The target is a transferase from Bacillus.

Target sequence: MPVHRGSFVFTIKNGEIDSFILKPEEYGLYAEEAKLNKPLSAEEQAEKITAVLAGDESADTEYERKQVIMNAALRYYLFGYCAAIEEGVQAAEKQLKEKAGLEALERWKASFTRP

Starting minibinder sequence: MTDEEFRELVRFAVEAISSKTSNEELAREAASAGETLEEAAEEGDPEAVGEALSKLAGLILANL

Here is the predicted structure of the unmutated complex.
Amino acid sequence: MPVHRGSFVFTIKNGEIDSFILKPEEYGLYAEEAKLNKPLSAEEQAEKITAVLAGDESADTEYERKQVIMNAALRYYLFGYCAAIEEGVQAAEKQLKEKAGLEALERWKASFTRP
Amino acid sequence: MTDEEFRELVRFAVEAISSKTSNEELAREAASAGETLEEAAEEGDPEAVGEALSKLAGLILANL
């Protein structure tokens, strides 16, 4: 999901279609596309997302951090883990500061490579 | 981290989410994000790679 513009969200629940516009600015997640001034390789983008999961809050990862938060918050809301997207935003921000996503990846990797 | 090491970690994350969650929609979303990431990386489309990575990272957080 971009965070420099709104996104149209379609959901299907119990056979019913619902739709709304998700606007990053409504959640303090707006970031200018100009933060992407330099084209990044796949490796460079992976490094930025990994830094975000490790709790990086620098300006260098602002756009990517906000994208991750919005993607997570939307899923928290859609799957009923919270009553409002704003609550999902707060939960995702806390998870990033606590490095919970990175820790989960490391636990999962370890469980697949155990002798 | 090299591109290959990152892709392997992403595949591990997709498999872990799929095996951990009882929500089939979340499992399909994770698998779809992983496939999109690999296609975008092969085509050399950096914007699509970034979009898929941010989605997958969000799904990781949502499945803690």
């Amino acid at each position: 999901m971009p965070v420099h513009r709104g996104s149209f969200v379609f959901t299907i629940k119990n056979g019913e279609i619902d739709s709304f516009i998700l606007k990053p600015e409504e959640y303090g997640l707006y970031a200018e596309e100009a933060k992407l001034n330099k084209p990044l390789s796949a490796e460079e983008q992976a490094e930025k997302i990994t830094a975000v999961l490790a709790g990086d809050e620098s300006a260098d990862t602002e756009y990517e951090r906000k994208q991750v938060i919005m993607n997570a918050a939307l899923r928290y809301y859609l799957f009923g883990y919270c009553a409002a997207i704003e609550e999902g935003v707060q939960a995702a921000e806390k998870q990033l500061k606590e490095k919970a996503g990175l820790e989960a990846l490391e636990r999962w990797k370890a469980s697949f490579t155990r002798p | 981290m090299t591109d290959e090491e990152f892709r392997e970690l992403v595949r591990f994350a997709v498999e872990a989410i799929s095996s951990k969650t009882s929500n089939e929609e979340l499992a399909r979303e994770a698998a779809s994000a992983g496939e999109t990431l690999e296609e975008a990386a092969e085509e050399g489309d950096p914007e699509a790679v970034g979009e898929a990575l941010s989605k997958l990272a969000g799904l990781i957080l949502a499945n803690l």

All structures and effects on binding described here are computed predictions, and none has been measured in a laboratory.

## Candidate 1: positions 15 and 16

In the binder's first helix, the replacements are glutamate 15 to arginine and alanine 16 to glycine. Both original residues rest against target Phe112, and Ala16 also meets target Trp108.

The candidate ranks far higher than the starting design and becomes the template for further replacements. Arg15 keeps the Phe112 contact, Gly16 only grazes the two rings, and binder Met1 gains contacts with target Ala46 and Glu47. Removing a methyl group may let the helix settle more comfortably, although neither replacement is tested alone.

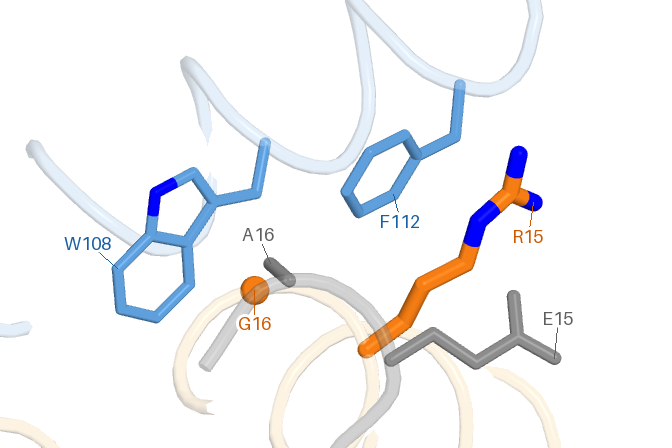
Alanine 16 to glycine and glutamate 15 to arginine, with old side chains gray, new ones orange, and target Trp108 and Phe112 blue. In every panel, a dashed line is a polar contact in that particular model; the text goes by what most predictions agree on, which may be fewer bonds.

## Candidate 2: positions 58 and 60

The third helix takes glycine 58 to aspartate and isoleucine 60 to tryptophan. Gly58 lies just within reach of target Val68, Asn71 and Ala72, while Ile60 sits against target Gly101, Leu105 and Trp108.

This pair ranks far lower, and the template stands. No reliable binding arrangement emerges, so the new contacts are unknown. A partly buried charge or an oversized ring could each be responsible.

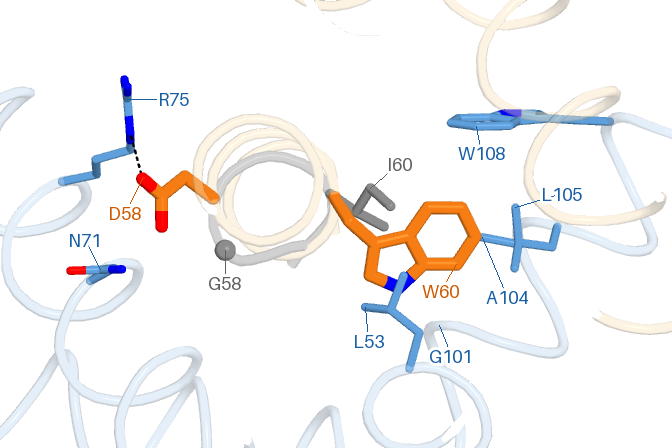
Isoleucine 60 to tryptophan and glycine 58 to aspartate, near target Asn71, Arg75, Leu105 and Trp108.

## Candidate 3: positions 6, 46 and 55

This candidate combines phenylalanine 6 to isoleucine, proline 46 to histidine and lysine 55 to tryptophan. In the first helix, Phe6 covers target Ala42, Glu43 and Ala46. In the third, Pro46 makes a backbone hydrogen bond to target Gln45, and Lys55 lies near target Arg75.

The combination is predicted to destabilize the complex and is dropped. His46 keeps its backbone bond and adds a hydrogen bond to target Leu40, but Ile6 retains only Ala42 and Trp55 makes little contact. The reduced coverage at position 6 may outweigh the added bond.

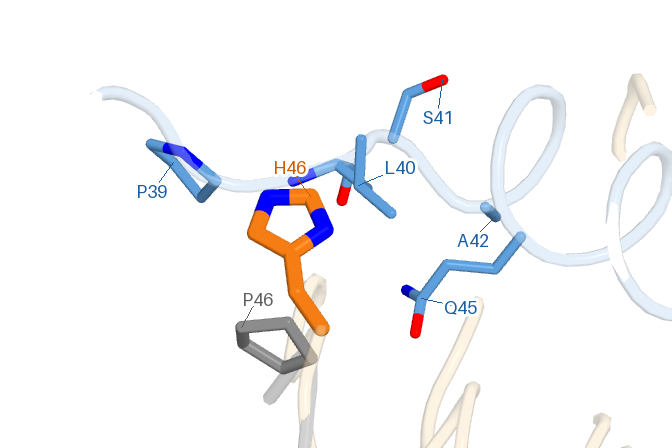
Proline 46 to histidine, beside target Leu40, Ser41 and Gln45.

## Candidate 4: positions 19, 23 and 54

The replacements are serine 19 to aspartate, asparagine 23 to leucine and serine 54 to glutamate. First-helix Ser19 brushes target Phe112, and Asn23 in the following loop meets target Phe79. Third-helix Ser54 touches target Gln67 and hydrogen-bonds to target Asn71.

The candidate ranks far lower and is set aside. Its placement on the target is too uncertain to reveal contacts. One possibility is that a long, charged glutamate cannot reproduce serine's close hydrogen bonding.

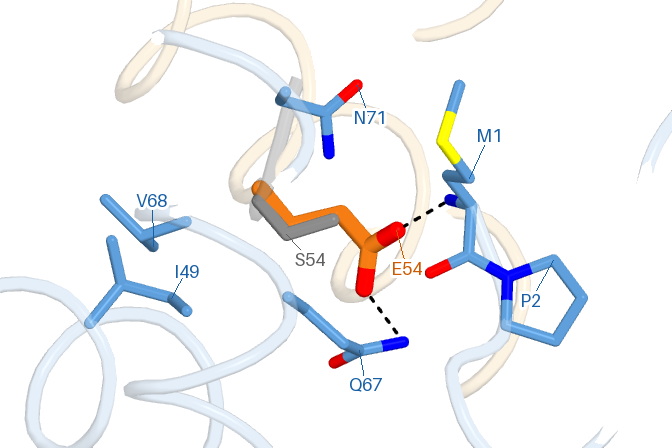
Serine 54 to glutamate, among target Ile49, Gln67, Val68 and Asn71.

## Candidate 5: positions 15 and 60

Arginine 15 to tyrosine accompanies isoleucine 60 to leucine. In the template, Arg15 leans on target Phe112, and Ile60 on target Gly101, Leu105 and Trp108.

Together they are predicted to destabilize the complex greatly, and neither is kept. Both new residues retain the same partners, but binder Gly50 loses its backbone bond to target Gln45, and binder Met1 loses packing. The local contacts do not explain the drop, though altered side-chain shapes may shift the whole binder.

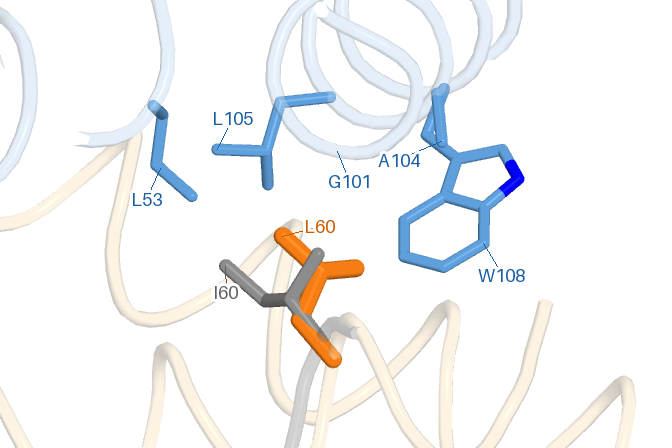
Isoleucine 60 to leucine, facing target Gly101, Leu105 and Trp108.

## Candidate 6: positions 6 and 12

Two first-helix aromatics change: phenylalanine 6 to valine and phenylalanine 12 to tyrosine. Phe6 spans target Ala42, Glu43 and Ala46, while Phe12 lies against target Lys109, Phe112 and Thr113.

The result ranks far lower, leaving the template unchanged. Val6 reaches only Ala46, whereas Tyr12 keeps its neighbors. Lost coverage at position 6 would fit candidate 3 as well, but burying tyrosine's hydroxyl could also carry a cost.

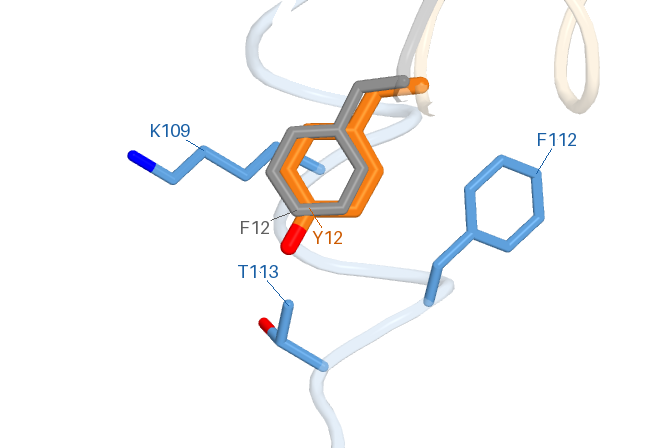
Phenylalanine 12 to tyrosine, with target Lys109, Phe112 and Thr113.

## Candidate 7: position 55

The sole replacement is lysine 55 to phenylalanine, in the third helix. The lysine holds its positive charge close to that of target Arg75.

This change is predicted to destabilize the complex strongly and is discarded. Phe55 lies against Arg75 and the like-charge pairing is gone, so the contacts do not account for the result. Lysine's flexibility and ease of hydration may matter more than the apparent repulsion.

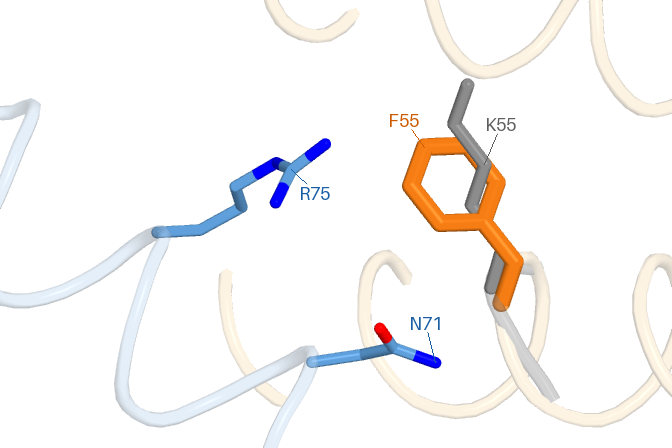
Lysine 55 to phenylalanine, next to target Asn71 and Arg75.

## Candidate 8: position 61

Late in the third helix, the replacement is leucine 61 to lysine. Leu61 nestles among target Ala72, Ala92, Gln95 and Leu96, with backbone hydrogen bonds to target Tyr76 and Gln95.

The candidate ranks far lower, so leucine stays. The prediction cannot place this binder with confidence. The likely difficulty is that a largely nonpolar pocket offers little compensation for stripping water from a charged amine.

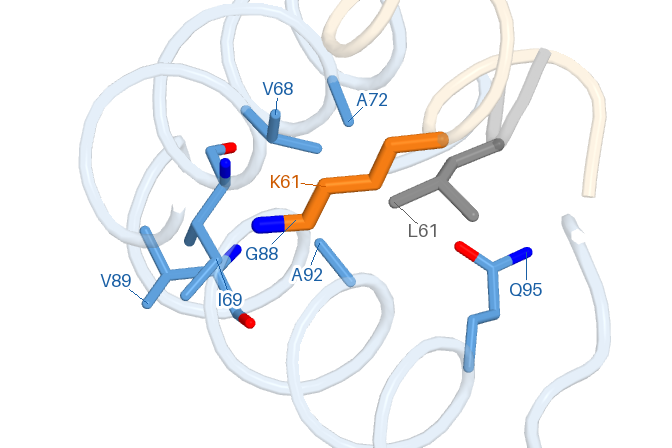
Leucine 61 to lysine, overlaid on the template's pose, among target Val68, Ala72, Ala92 and Gln95.

## Candidate 9: position 54

Serine 54 to lysine is tried alone. The serine, midway along the third helix, contacts target Gln67 and hydrogen-bonds to target Asn71 through both backbone and side chain.

A large destabilization of the complex is predicted, and the template keeps serine. Lys54 reaches target Ile49 and bonds to Gln67, but gives up Asn71. Binder Met1 also loses target Ala46 and Glu47. Together with candidate 4, this suggests a site suited to a short polar side chain.

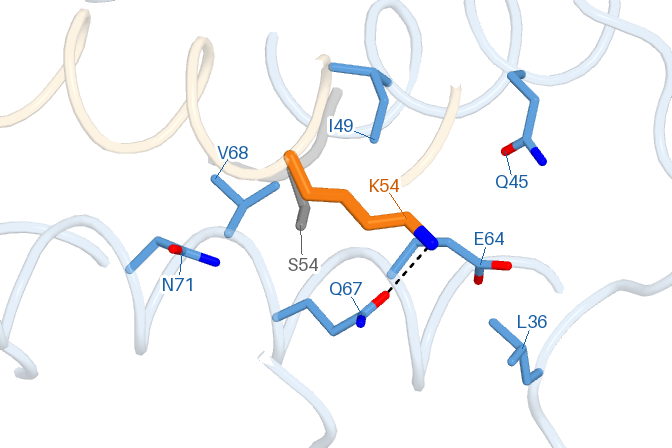
Serine 54 to lysine, near target Ile49, Gln67 and Asn71.

## Candidate 10: positions 29, 49 and 54

Here glutamate 29 to tyrosine and valine 49 to tyrosine join serine 54 to lysine. Second-helix Glu29 forms a salt bridge with target Arg75, third-helix Val49 touches target Ala42 and Gln45, and Ser54 bonds to target Asn71.

The set ranks far lower than the template and is not adopted. Tyr29 trades the salt bridge for a hydrogen bond and packing, Tyr49 keeps the same partners, and Lys54 again abandons Asn71. Since that lysine is damaging alone, the tyrosines cannot be judged separately.

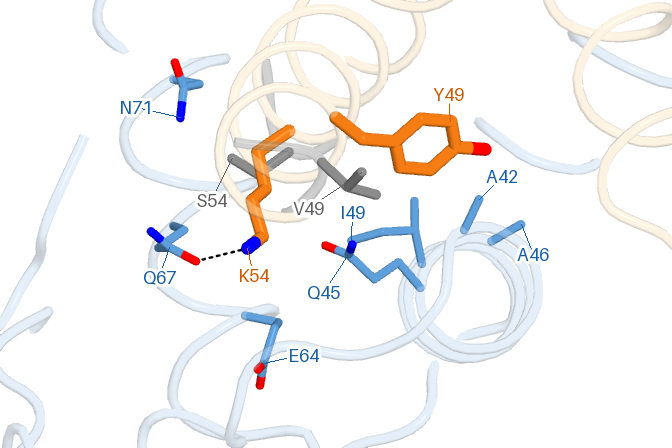
Serine 54 to lysine and valine 49 to tyrosine, with target Ala42, Gln45, Gln67 and Asn71.

## Candidate 11: positions 13, 49 and 51

The replacements are alanine 13 to glycine, valine 49 to leucine and glutamate 51 to aspartate. First-helix Ala13 skims target Leu105 and Trp108. In the third helix, Val49 meets target Ala42 and Gln45, while Glu51 lies against target Met1 and bonds to its backbone.

This candidate ranks far lower and goes no further. Asp51 keeps the bond but loses the packing, and binder Leu53 loses target Ala46. Gly13 and Leu49 keep the same neighbors. These modest differences explain little, though glycine and aspartate may weaken their helices.

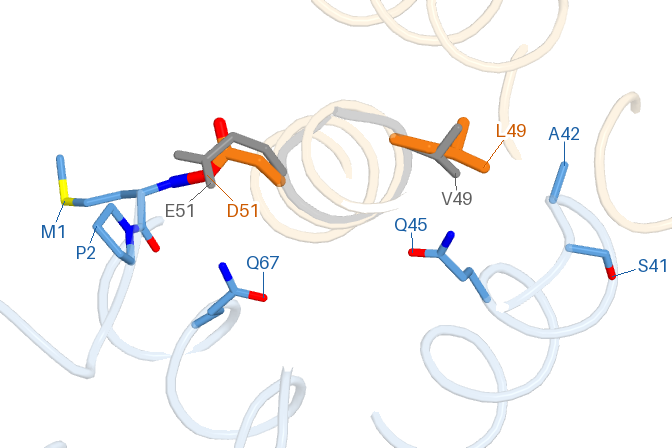
Valine 49 to leucine and glutamate 51 to aspartate, beside target Met1, Ala42 and Gln45.

## Candidate 12: positions 10, 15 and 58

Valine 10 to isoleucine comes with arginine 15 to glutamate and glycine 58 to alanine. First-helix Val10 has no consistent target partner, Arg15 touches target Phe112, and Gly58 faintly contacts target Val68, Asn71 and Ala72.

The candidate ranks about level with the template, which is retained. Ile10 stays off the interface, Glu15 still meets Phe112, and Ala58 fits against Asn71 and Ala72, while binder Asn23 loses target Phe79. Tolerance of the restored glutamate hints that Gly16 mattered more in candidate 1, although opposing effects could cancel here.

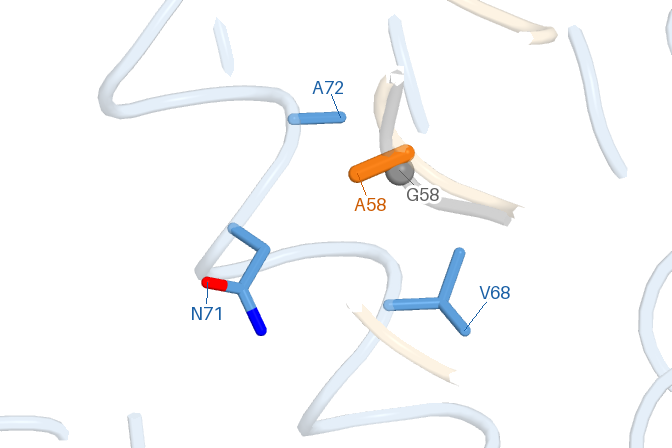
Glycine 58 to alanine, facing target Val68, Asn71 and Ala72.

## Candidate 13: positions 1 and 62

At opposite ends of the binder come methionine 1 to isoleucine and alanine 62 to phenylalanine. Binder Met1 lies along target Glu43, Ala46 and Glu47. Third-helix Ala62 scarcely reaches target Ala72, Arg75, Tyr76 and Tyr81.

The pair is predicted to destabilize the complex and is left behind. Ile1 loses Ala46. Phe62 engages target Arg75, Tyr76, Phe79 and Tyr81, but binder Asn23 and Glu25 both lose Phe79. The ring may crowd them away, though its effect is not separated from that of Ile1.

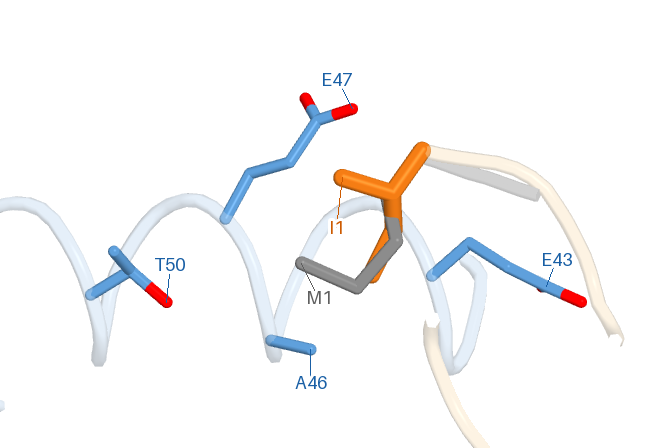
Binder methionine 1 to isoleucine, near target Glu43, Ala46, Glu47 and Thr50.

## Candidate 14: position 62

The only replacement is alanine 62 to isoleucine. Alanine's methyl group makes just glancing contact with target Ala72, Arg75, Tyr76 and Tyr81.

This is predicted to stabilize the complex greatly, and the candidate becomes the template. Ile62 sits firmly against Ala72, Arg75 and Tyr76, and binder Pro46 gains target Pro39. A medium-sized hydrophobic side chain probably fills space that alanine leaves empty, while sparing the contacts with target Phe79 that the phenylalanine candidate loses.

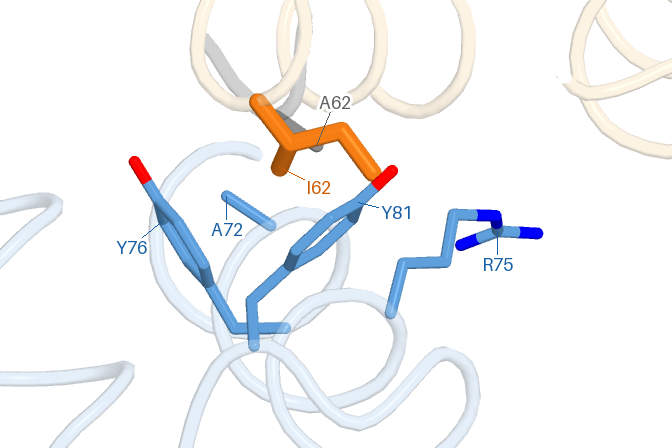
Alanine 62 to isoleucine, among target Ala72, Arg75, Tyr76 and Tyr81.

## Candidate 15: positions 16 and 55

Glycine 16 to phenylalanine is paired with lysine 55 to glutamine. Gly16 lightly touches target Trp108 and Phe112, and in this template Lys55 rests against target Arg75 despite their like charges.

The candidate ranks lower, and neither replacement carries forward. Phe16 meets target Arg107, while Gln55 has only marginal contact. Binder Leu9, Phe12 and Ile17 lose target Leu105, Thr113 and Trp108, respectively, suggesting that bulk at position 16 displaces the first helix. Removing lysine may contribute too.

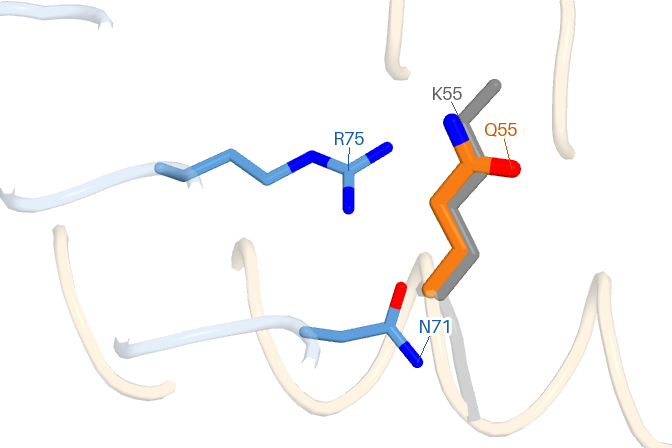
Lysine 55 to glutamine, beside target Asn71 and Arg75.

## Candidate 16: positions 26, 60 and 64

The replacements are leucine 26 to methionine, isoleucine 60 to valine and leucine 64 to alanine. Second-helix Leu26 contacts target Phe79 and Tyr81, Ile60 meets target Gly101, Leu105 and Trp108, and terminal Leu64 touches target Gln95 and Ala100.

Ranking higher, this candidate becomes the template. Met26 and Val60 keep the same partners, and Ala64 retains only Ala100. Binder Ile62 gains target Tyr81, while binder Leu61 gains target Leu53 but loses target Ala72 and its bond to Tyr76. Smaller side chains may let the end of the third helix reseat, but no single replacement can be credited.

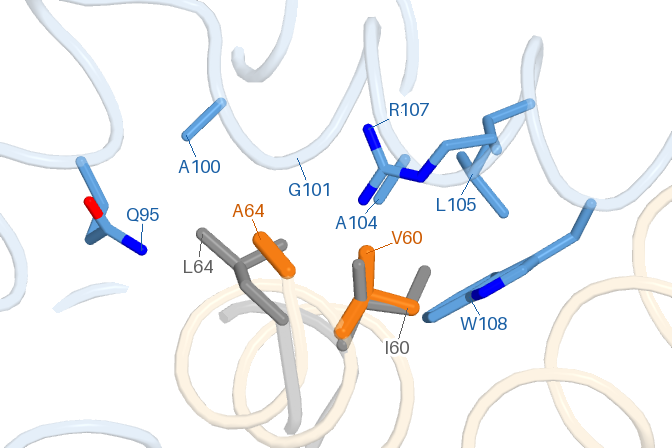
Isoleucine 60 to valine and leucine 64 to alanine, with target Gln95, Ala100, Leu105 and Trp108.

## Candidate 17: positions 12, 16 and 25

This candidate carries phenylalanine 12 to glutamate, glycine 16 to proline and glutamate 25 to leucine. Phe12 covers target Lys109, Phe112 and Thr113, Gly16 grazes target Trp108 and Phe112, and second-helix Glu25 touches target Phe79.

The combination ranks far lower, and the template holds. Leu25 keeps Phe79, but Glu12 and Pro16 hardly engage the target, and binder Met1 loses target Ala46 and Glu47. Lost aromatic packing and a helix distorted by proline are both plausible causes.

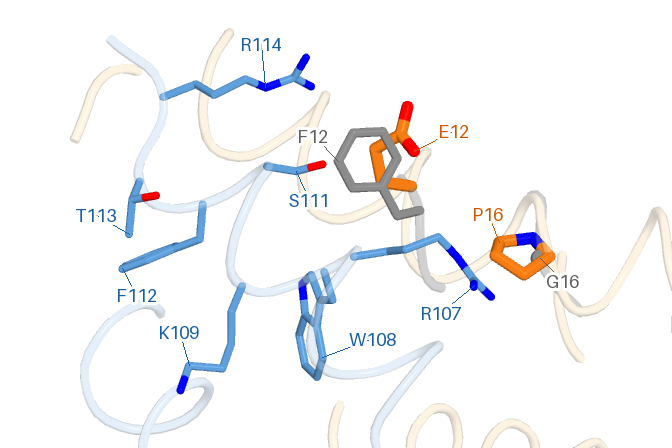
Phenylalanine 12 to glutamate and glycine 16 to proline, near target Arg107, Trp108, Lys109 and Phe112.

## The resulting design and what the target wants

Candidate 16 is the overall best, ranking far higher than the start with a confidently predicted interface. It carries Arg15, Gly16, Met26, Val60, Ile62 and Ala64.

Final sequence: MTDEEFRELVRFAVRGISSKTSNEEMAREAASAGETLEEAAEEGDPEAVGEALSKLAGLVLINA

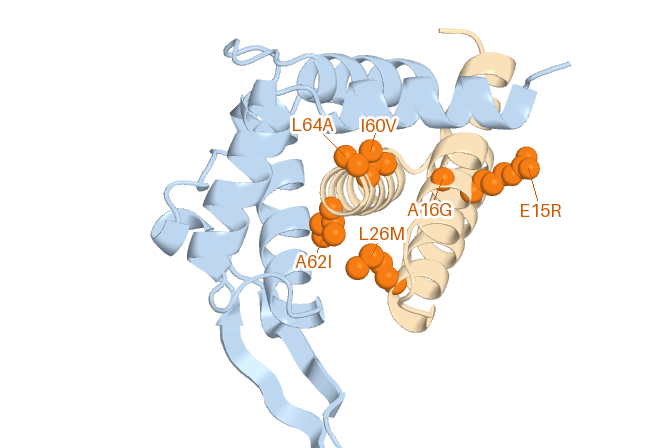
The final complex, with the target pale blue, the binder pale orange, and side chains that differ from the start as orange spheres.

The predictions favor an interface centered on the binder's third helix. The clearest evidence, from single replacements, supports a medium hydrophobic residue such as Ile62 against target Ala72, Arg75 and Tyr76, nonpolar Leu61 beside target Ala92 and Leu96, and small, polar Ser54 bonding to target Asn71. Binder Lys55 is also favored despite neighboring target Arg75, since every candidate that replaces it ranks lower.

Combined replacements give less certain guidance. They favor phenylalanines at binder positions 6 and 12, covering the target's Ala42 and Phe112 patches, with glycine at 16, glycine or alanine at 58, and a compact branched residue at 60. The best design also keeps binder Met26 against target Phe79 and Tyr81, and the salt bridge from binder Glu29 to target Arg75.

The predictions disfavor long charged side chains at binder positions 54 and 61 and, more tentatively, charge at 12 or 58, large rings at 16 or 60, and proline within the first helix. They favor filling available space with a side chain of matching size while preserving the contacts around it.